Designing a nanobody against a bacterial Uma2 family endonuclease

The target is a bacterial Uma2 family endonuclease, or possibly one domain of it, with this sequence: MFLAIERHVEANKLGEVFFAPVDVVLDEKNVVQPDLVFVSAANAGLLERRGIIGPPDLLVEIISASSLRRDRYDKRELYARFAVKEYWLADVANRSLEVLTLKPAAYQLLSCATNAGRIRSEVLPGFELDLASLD

The site spans strands, helices and loops, and the nanobody we start from is: QVQLQESGGGLVQPGGSLRLSCAASGLTFRNTIMSWYRQAPGKERELVATTYGSSGTTQYADSVKGRFTISRDNAKNTVSLQMNSLKPEDTAVYYCNLLSYRGGVLDMYWGQGTQVTVSS

Predicted complex (target, then binder):
Amino acid sequence: MFLAIERHVEANKLGEVFFAPVDVVLDEKNVVQPDLVFVSAANAGLLERRGIIGPPDLLVEIISASSLRRDRYDKRELYARFAVKEYWLADVANRSLEVLTLKPAAYQLLSCATNAGRIRSEVLPGFELDLASLD
Amino acid sequence: QVQLQESGGGLVQPGGSLRLSCAASGLTFRNTIMSWYRQAPGKERELVATTYGSSGTTQYADSVKGRFTISRDNAKNTVSLQMNSLKPEDTAVYYCNLLSYRGGVLDMYWGQGTQVTVSS
Repeated sequence: MFLAIERHVEANKLGEVFFAPVDVVLDEKNVVQPDLVFVSAANAGLLERRGIIGPPDLLVEIISASSLRRDRYDKRELYARFAVKEYWLADVANRSLEVLTLKPAAYQLLSCATNAGRIRSEVLPGFELDLASLD
Repeated sequence: QVQLQESGGGLVQPGGSLRLSCAASGLTFRNTIMSWYRQAPGKERELVATTYGSSGTTQYADSVKGRFTISRDNAKNTVSLQMNSLKPEDTAVYYCNLLSYRGGVLDMYWGQGTQVTVSS
């Protein structure tokens, strides 16, 4: 999945992709380390040598049993407050991917797949991923 | 040492405009988050607007969207708040805030505040 995102971003010159470990500074109380970050070319001013200073365009979190509530509820609320445009939840145990897009009141589900199926993204135009192909 | 100095407050009629300015000294803006906060009498200090990094990516409180504009001038080390269509509810002391992130360390600085009064 992450390599597919990176290849798409590079091929279409959309911006930059970062894998963990990477710091994202949202405010004095909220510095997070997402599993993947995408910063669009238009948003490149957030990029600093040792971190991303402000809300990126896309954050991806890989859910585990130990992080489920944090990633589904706490981080979802946090990222919406700071206007992160898309938030993706990858659940390896259930073989699922959810793509959440920010709307004025909260995140809404844009795309999802379980075991098989295709997902899409608004911040990654033309990106498609078939979960069946990741096995 | 880092210092923040606000200016541009004053008295204005409803529907009027003001432009606040905050000058920073003692560091560069490159790795900073700059914000305006306000505090009305008897209320908690609240976030009004934020600008991130050198690109000037911005966010606004819902109560001011479409009326206020935050901007930064990295050459002059200033951040400004253009306040249009002012309402009595905007009456508050406005504070400049700077958050610096360097080497994994966060440092936070406040200005002294500038009074904005919207009254007929």

On the target, the strands contribute D23, V25, L26, D27 and V31, and the helices G45, L46, R81 and F82. The loops add E28, A42, N43, L47 to R50, I53 to P55, and A83. Numbering is sequential along each chain. All structures and outcomes here are computed, with binding judged from the predicted interface and never measured. Each variant is built on the template, meaning the best design so far.

1. Is there any binding benefit from S54→G? No benefit is predicted, and no harm. In the binder's CDR2, S54 makes a backbone hydrogen bond with target G45, whereas glycine only grazes G45 and L46. Binder T57 loses its bond to target N43, while binder Y52 gains one to the backbone of target L26. The gains and losses seem to cancel, and the template stays.

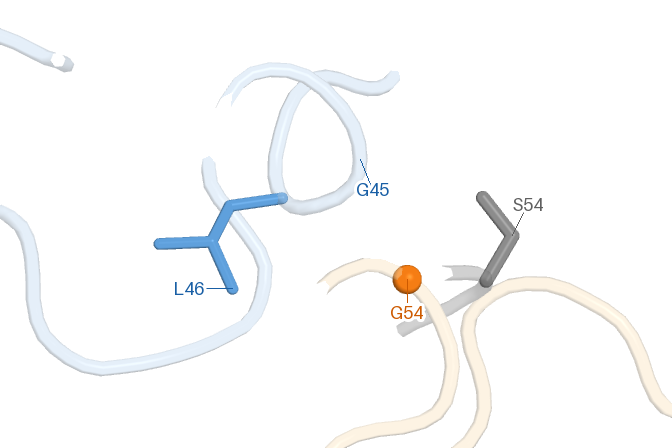
S54→G beside target G45 and L46, with the old side chain gray, the new one orange and the target's residues blue. The close-ups each come from a single predicted structure, whose polar contacts are dashed; the text goes by what most predictions agree on, which may be fewer bonds.

2. What's the verdict on Y52→L? Unfavourable, with far weaker predicted binding. The CDR2 tyrosine lies against target G54 and P55, and with leucine the binder can no longer be placed reliably. A flat ring suits a surface of glycine and proline, and a branched side chain probably cannot cover it as well.

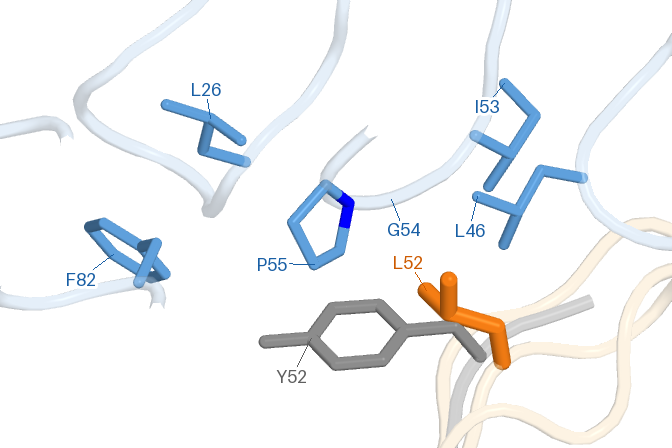
Y52→L overlaid on the template's pose, near target I53, G54, P55 and F82.

3. Does L99→Y make this a better binder? No, a much worse one in the prediction. L99 in CDR3 rests against target D27 and E28, and the tyrosine variant has no dependable binding arrangement. The longer, rigid ring may not fit where leucine does.

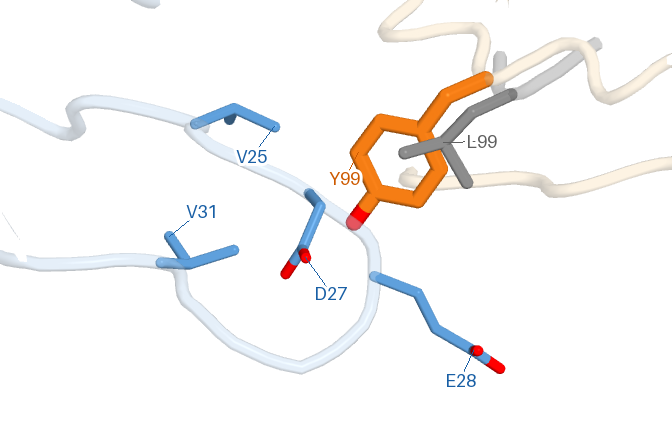
L99→Y with target V25, D27, E28 and V31.

4. Weaker or stronger: the binder with G53→N? Stronger, as modelled. The CDR2 glycine scarcely reaches target G45. Asparagine hydrogen-bonds to that residue's backbone, and its own backbone bonds with that of target L46. Binder S54 and T57 also settle against target L46 and P55 respectively. A short amide is a good partner for exposed backbone, which plausibly explains the gain. N53 joins the template.

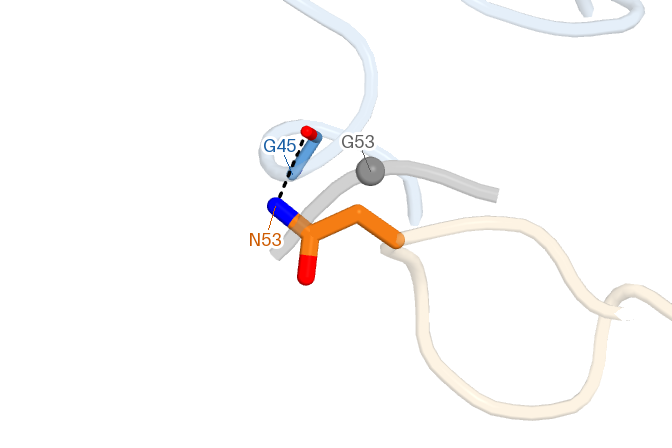
G53→N next to target G45.

5. Would you expect N31→F + S54→I + L106→I to destabilise the complex? Yes, it is predicted to be far less stable. In the template, N31 in CDR1 hydrogen-bonds to target E48, S54 touches target N43 and L46, and L106 in CDR3 meets target V25. The variant yields no trustworthy placement. Extra bulk at binder positions 31 and 54 may crowd the interface, but we cannot separate the three changes.

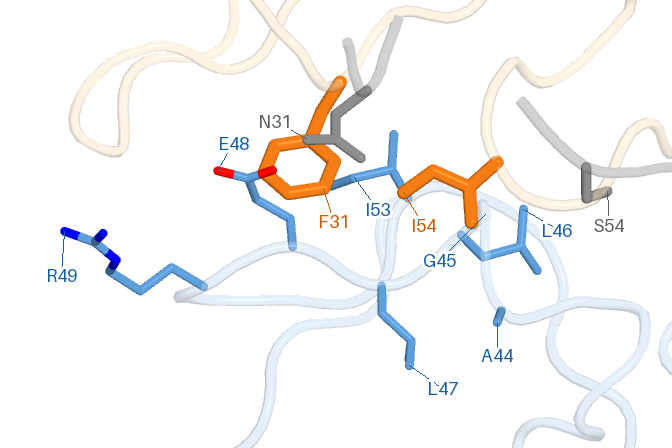
N31→F + S54→I overlaid on the template's pose, near target G45, L46, E48 and I53.

6. Is the Y101→G variant a stronger or weaker binder than the template? Much weaker, by prediction. This CDR3 tyrosine covers target V25 and I53 while hydrogen-bonding to target D23 and the backbone of R50. Glycine offers neither ring nor hydroxyl, which is probably why the binder's position becomes uncertain.

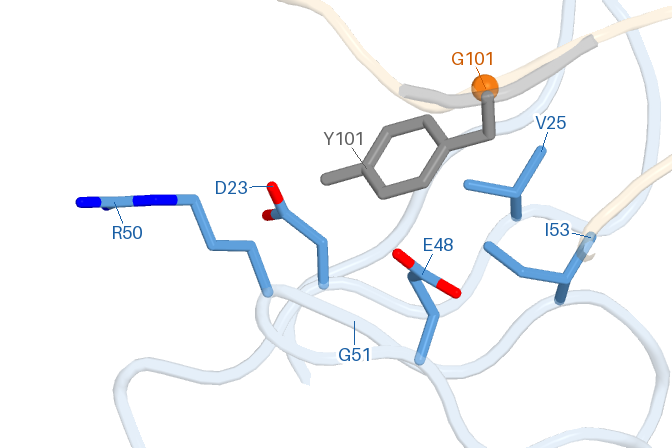
Y101→G overlaid on the template's pose, near target D23, V25, R50 and I53.

7. Any binding benefit from S54→H? None, as it is a large predicted liability. The binder's serine tucks against target N43 and L46, and with histidine no convincing complex emerges. Since glycine is tolerated here, the likely problem is too little room for a ring.

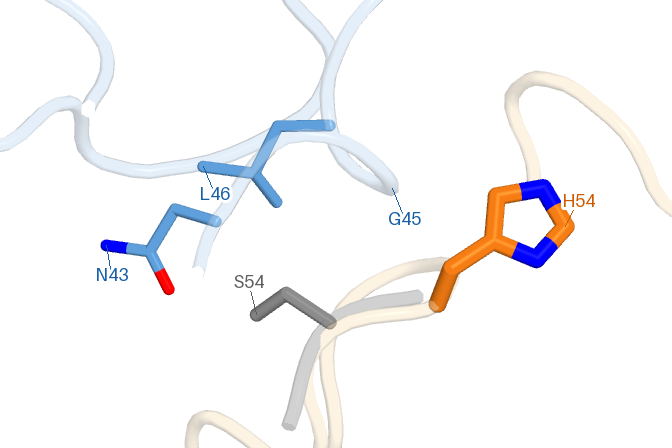
S54→H overlaid on the template's pose, near target N43, G45 and L46.

8. What's the verdict on S54→G + T57→Q + G103→D? Favourable: predicted binding improves. In CDR3, G103 hardly meets target R50, but aspartate forms a salt bridge with it. In CDR2, Q57 hydrogen-bonds to the backbone of target P55, a residue that threonine simply leaned on. Binder G54 sits more lightly than serine on target N43 and L46, binder S55 gains a backbone bond to N43, and binder N53 loses its bond to L46. The charge pair is an attractive explanation, though no variant isolates it. All three changes enter the template.

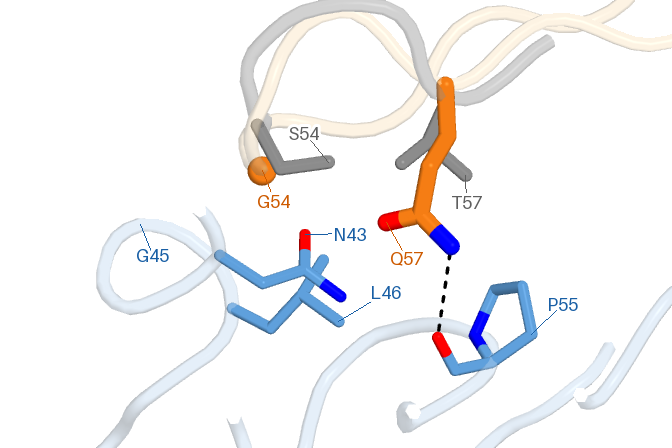
S54→G + T57→Q with target N43, G45, L46 and P55.

9. Does I33→Y make this a better binder? No, it is predicted to be far worse. I33 in CDR1 makes a hydrophobic contact with target I53, and tyrosine leaves the binder without a well-defined position. A compact aliphatic group probably fits here where a large ring cannot.

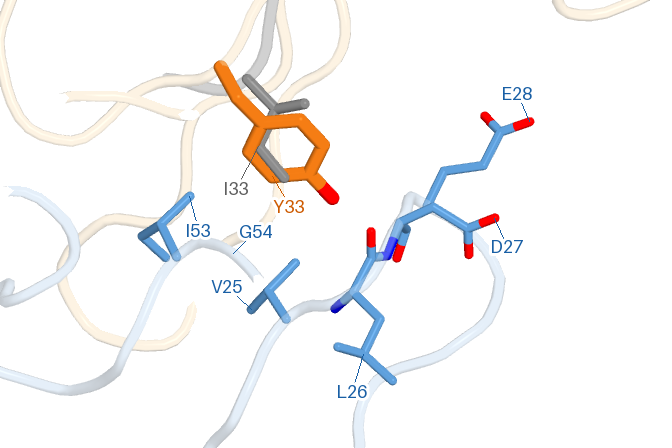
I33→Y with target V25, L26, I53 and G54.

10. Weaker or stronger: the binder with N31→A? The prediction is stronger. Asparagine touches and hydrogen-bonds to target E48. Alanine instead nestles against target L46 and I53, and the backbones of binder A31 and R30 both bond to E48. Binder N53 loses its bond to target G45, but the small methyl group seems to compensate by letting CDR1 sit more snugly. A31 is carried forward.

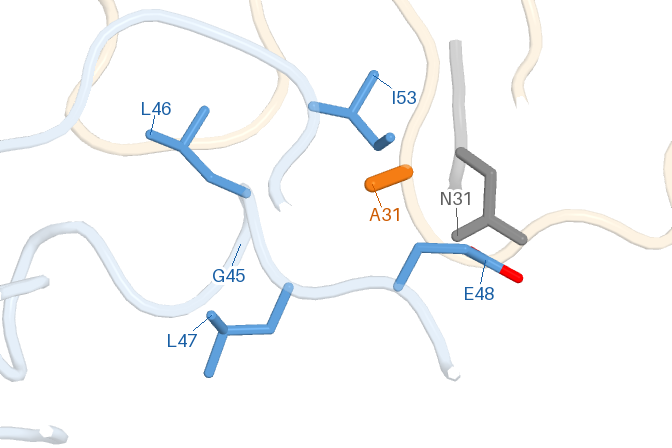
N31→A with target L46, E48 and I53.

11. Would you expect G54→T + D103→G + M108→D to destabilise the complex? Yes, severely so in the prediction. Binder G54 only brushes the target around N43 and G45, D103 pairs with target R50, and M108 in CDR3 lies on target E28. The variant, which cannot be placed with confidence, adds bulk, removes the salt bridge and puts an acid where it would face another acid. Any of these could contribute.

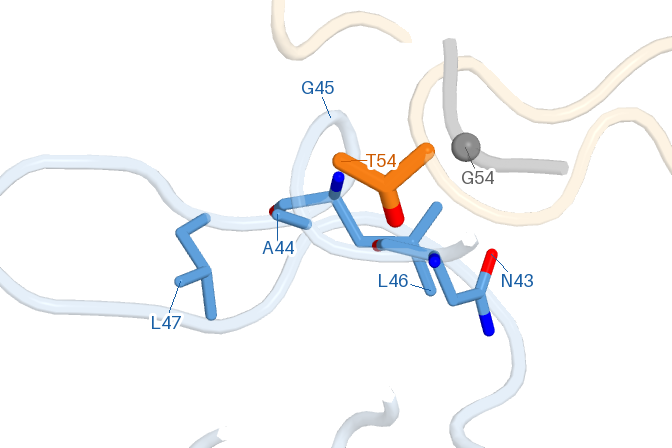
G54→T overlaid on the template's pose, near target N43, G45 and L46.

12. Is the Y52→T + Q59→F + L99→K variant stronger or weaker than the template? Far weaker, as computed. It gives up the ring on target G54 and P55, the CDR2 amide that bonds to the backbone of target F82, and the leucine against target D27 and E28. Lysine might seem suited to those acids, but with three changes and no reliable structure its own effect is unknown.

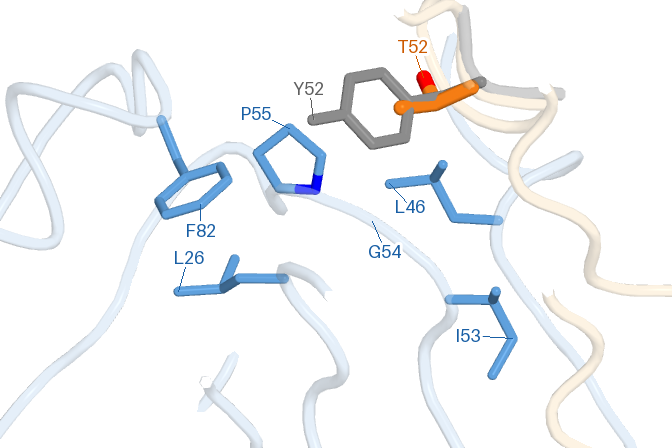
Y52→T overlaid on the template's pose, near target G54, P55 and F82.

13. Any binding benefit from Y52→I? None, and the predicted cost is large. Like leucine, isoleucine leaves the binding arrangement unresolved. Hydrophobicity alone appears insufficient to replace tyrosine against target G54 and P55.

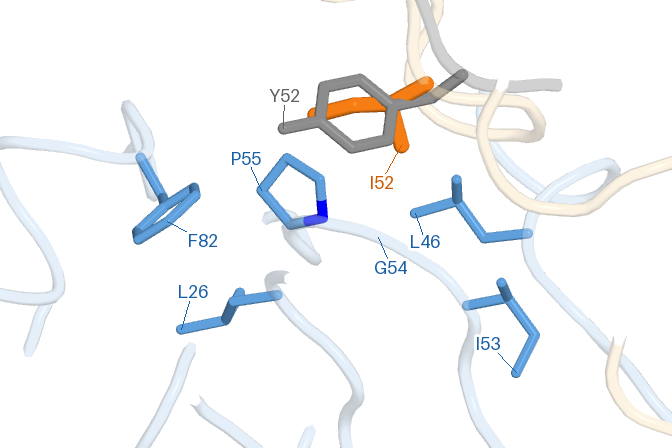
Y52→I overlaid on the template's pose, near target L26, G54 and P55.

14. What's the verdict on Q59→L? Neutral, with predicted binding about unchanged. Leucine loses glutamine's hydrogen bond to the backbone of target F82 but still lies against that residue, and binder Y52 gains a bond to the backbone of target L26. The lost bond therefore looks dispensable or compensated. The template keeps Q59.

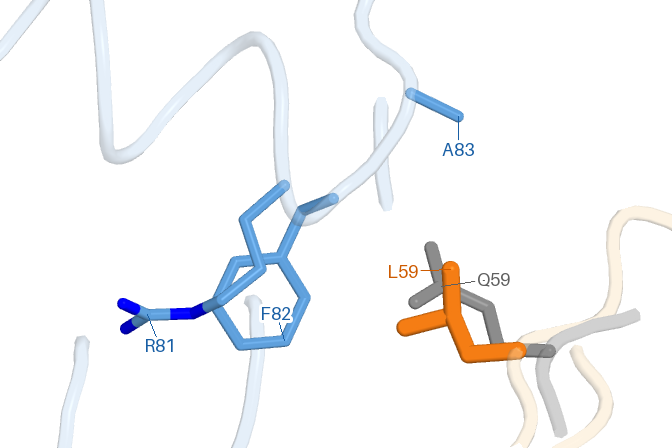
Q59→L with target R81, F82 and A83.

15. Does G54→P make this a better binder? No, the modelled binding is much worse. Where glycine skims the surface, proline presses on target G45. Binder N53 loses contact with G45, binder A31 leaves target L46, and binder S55 loses its backbone bond to target N43. New contacts from binder Y52, S55 and Q57 apparently fail to compensate. Proline's constrained backbone may force CDR2 into a less suitable shape.

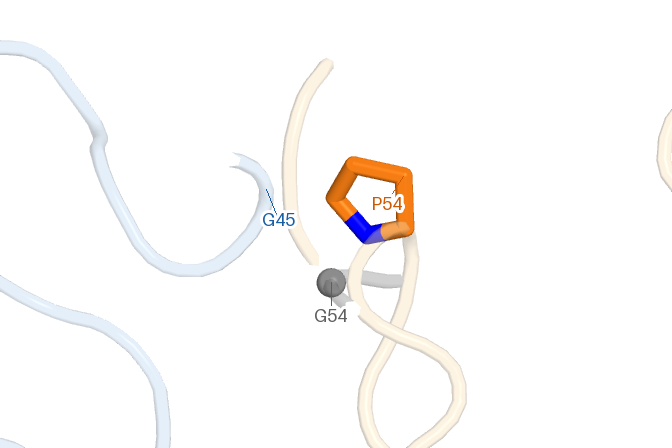
G54→P beside target G45, with the template overlaid on the variant's pose.

16. Weaker or stronger: the binder with Y52→N? Far weaker in the prediction. Asparagine can make hydrogen bonds, but it has no broad face to lay on target G54 and P55, and no clear placement results. Taken with the aliphatic replacements, this suggests that the binder needs tyrosine's size and shape.

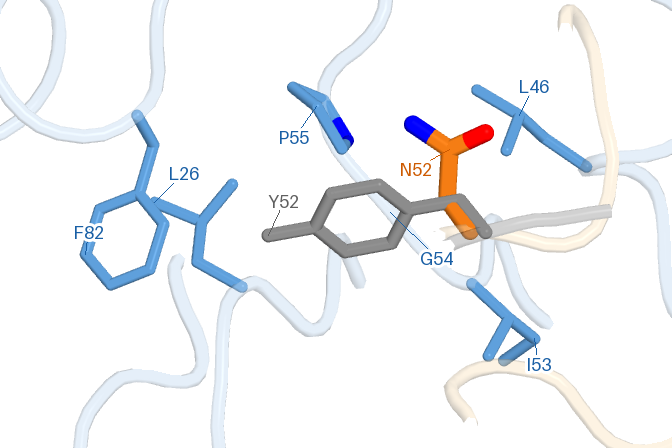
Y52→N overlaid on the template's pose, near target L46, G54 and P55.

17. Would you expect G54→L + S55→T + R102→Y to destabilise the complex? Yes, a large loss of stability is predicted. Binder S55 fits against target A42 and N43 and hydrogen-bonds to the latter, with binder G54 alongside, while R102 in CDR3 only grazes target E48. The variant's structure is too uncertain to read. Crowding by leucine would fit the earlier results at binder position 54, but the other changes may matter too.

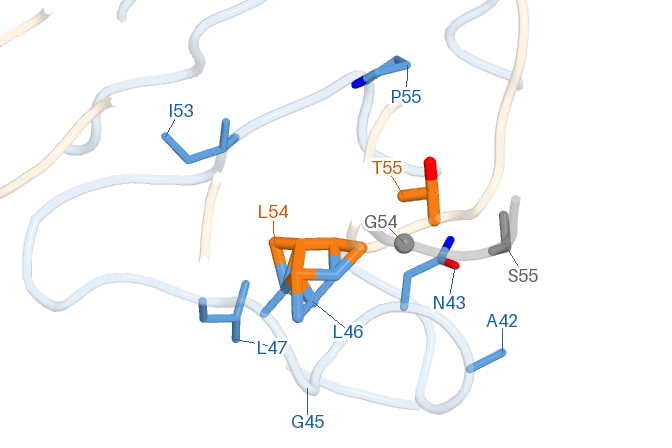
G54→L + S55→T with target A42, N43, G45 and L46.

18. Is the A31→I + T32→I + Q59→M variant stronger or weaker than the template? Much weaker, as modelled. Binder I31 makes no lasting contact, giving up alanine's hold on target L46, I53 and E48. Binder I32 now lies on E48 and I53, where threonine only brushed I53, and M59 touches target F82 without glutamine's hydrogen bond. Binder R30 trades its backbone bond to E48 for a salt bridge, while binder I33 and N53 leave target V25 and G45 respectively. Added bulk may displace CDR1, although no single change can be blamed.

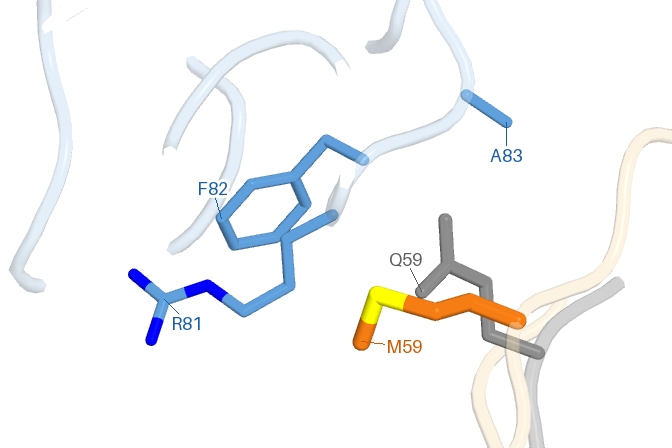
Q59→M with target R81, F82 and A83.

The best design overall is variant 10, which carries N31→A + G53→N + S54→G + T57→Q + G103→D. Its interface is modelled with confidence, and its predicted binding is far better than the starting design's. Its sequence is: QVQLQESGGGLVQPGGSLRLSCAASGLTFRATIMSWYRQAPGKERELVATTYNGSGQTQYADSVKGRFTISRDNAKNTVSLQMNSLKPEDTAVYYCNLLSYRDGVLDMYWGQGTQVTVSS

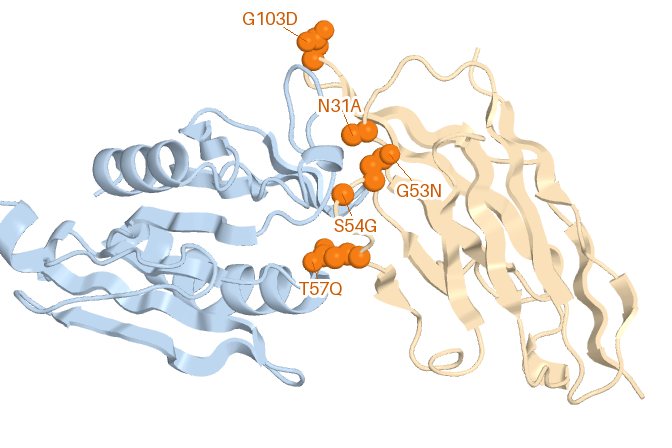
The final complex, with the target pale blue, the binder pale orange and the side chains that differ from the start as orange spheres.

So what does this target want from a binder? The predictions favour two tyrosines as anchors: Y52 against target G54 and P55, and Y101 over target V25 and I53 with a hydrogen bond to D23. Around them they favour aliphatic side chains, with I33 on target V25 and I53, L99 on target D27 and E28, and a small A31 against target L46 and I53. Asparagine is preferred to glycine at binder position 53, beside target G45. An acid at 103, facing target R50, and glutamine at 57 are supported only as part of a combined change, while position 59 accepts either glutamine or leucine against target F82.

The predictions also favour keeping binder position 54 small, as glycine or serine. They argue against histidine or proline there, against tyrosine at 33 or 99, and against trading either anchoring tyrosine for a smaller, non-aromatic residue.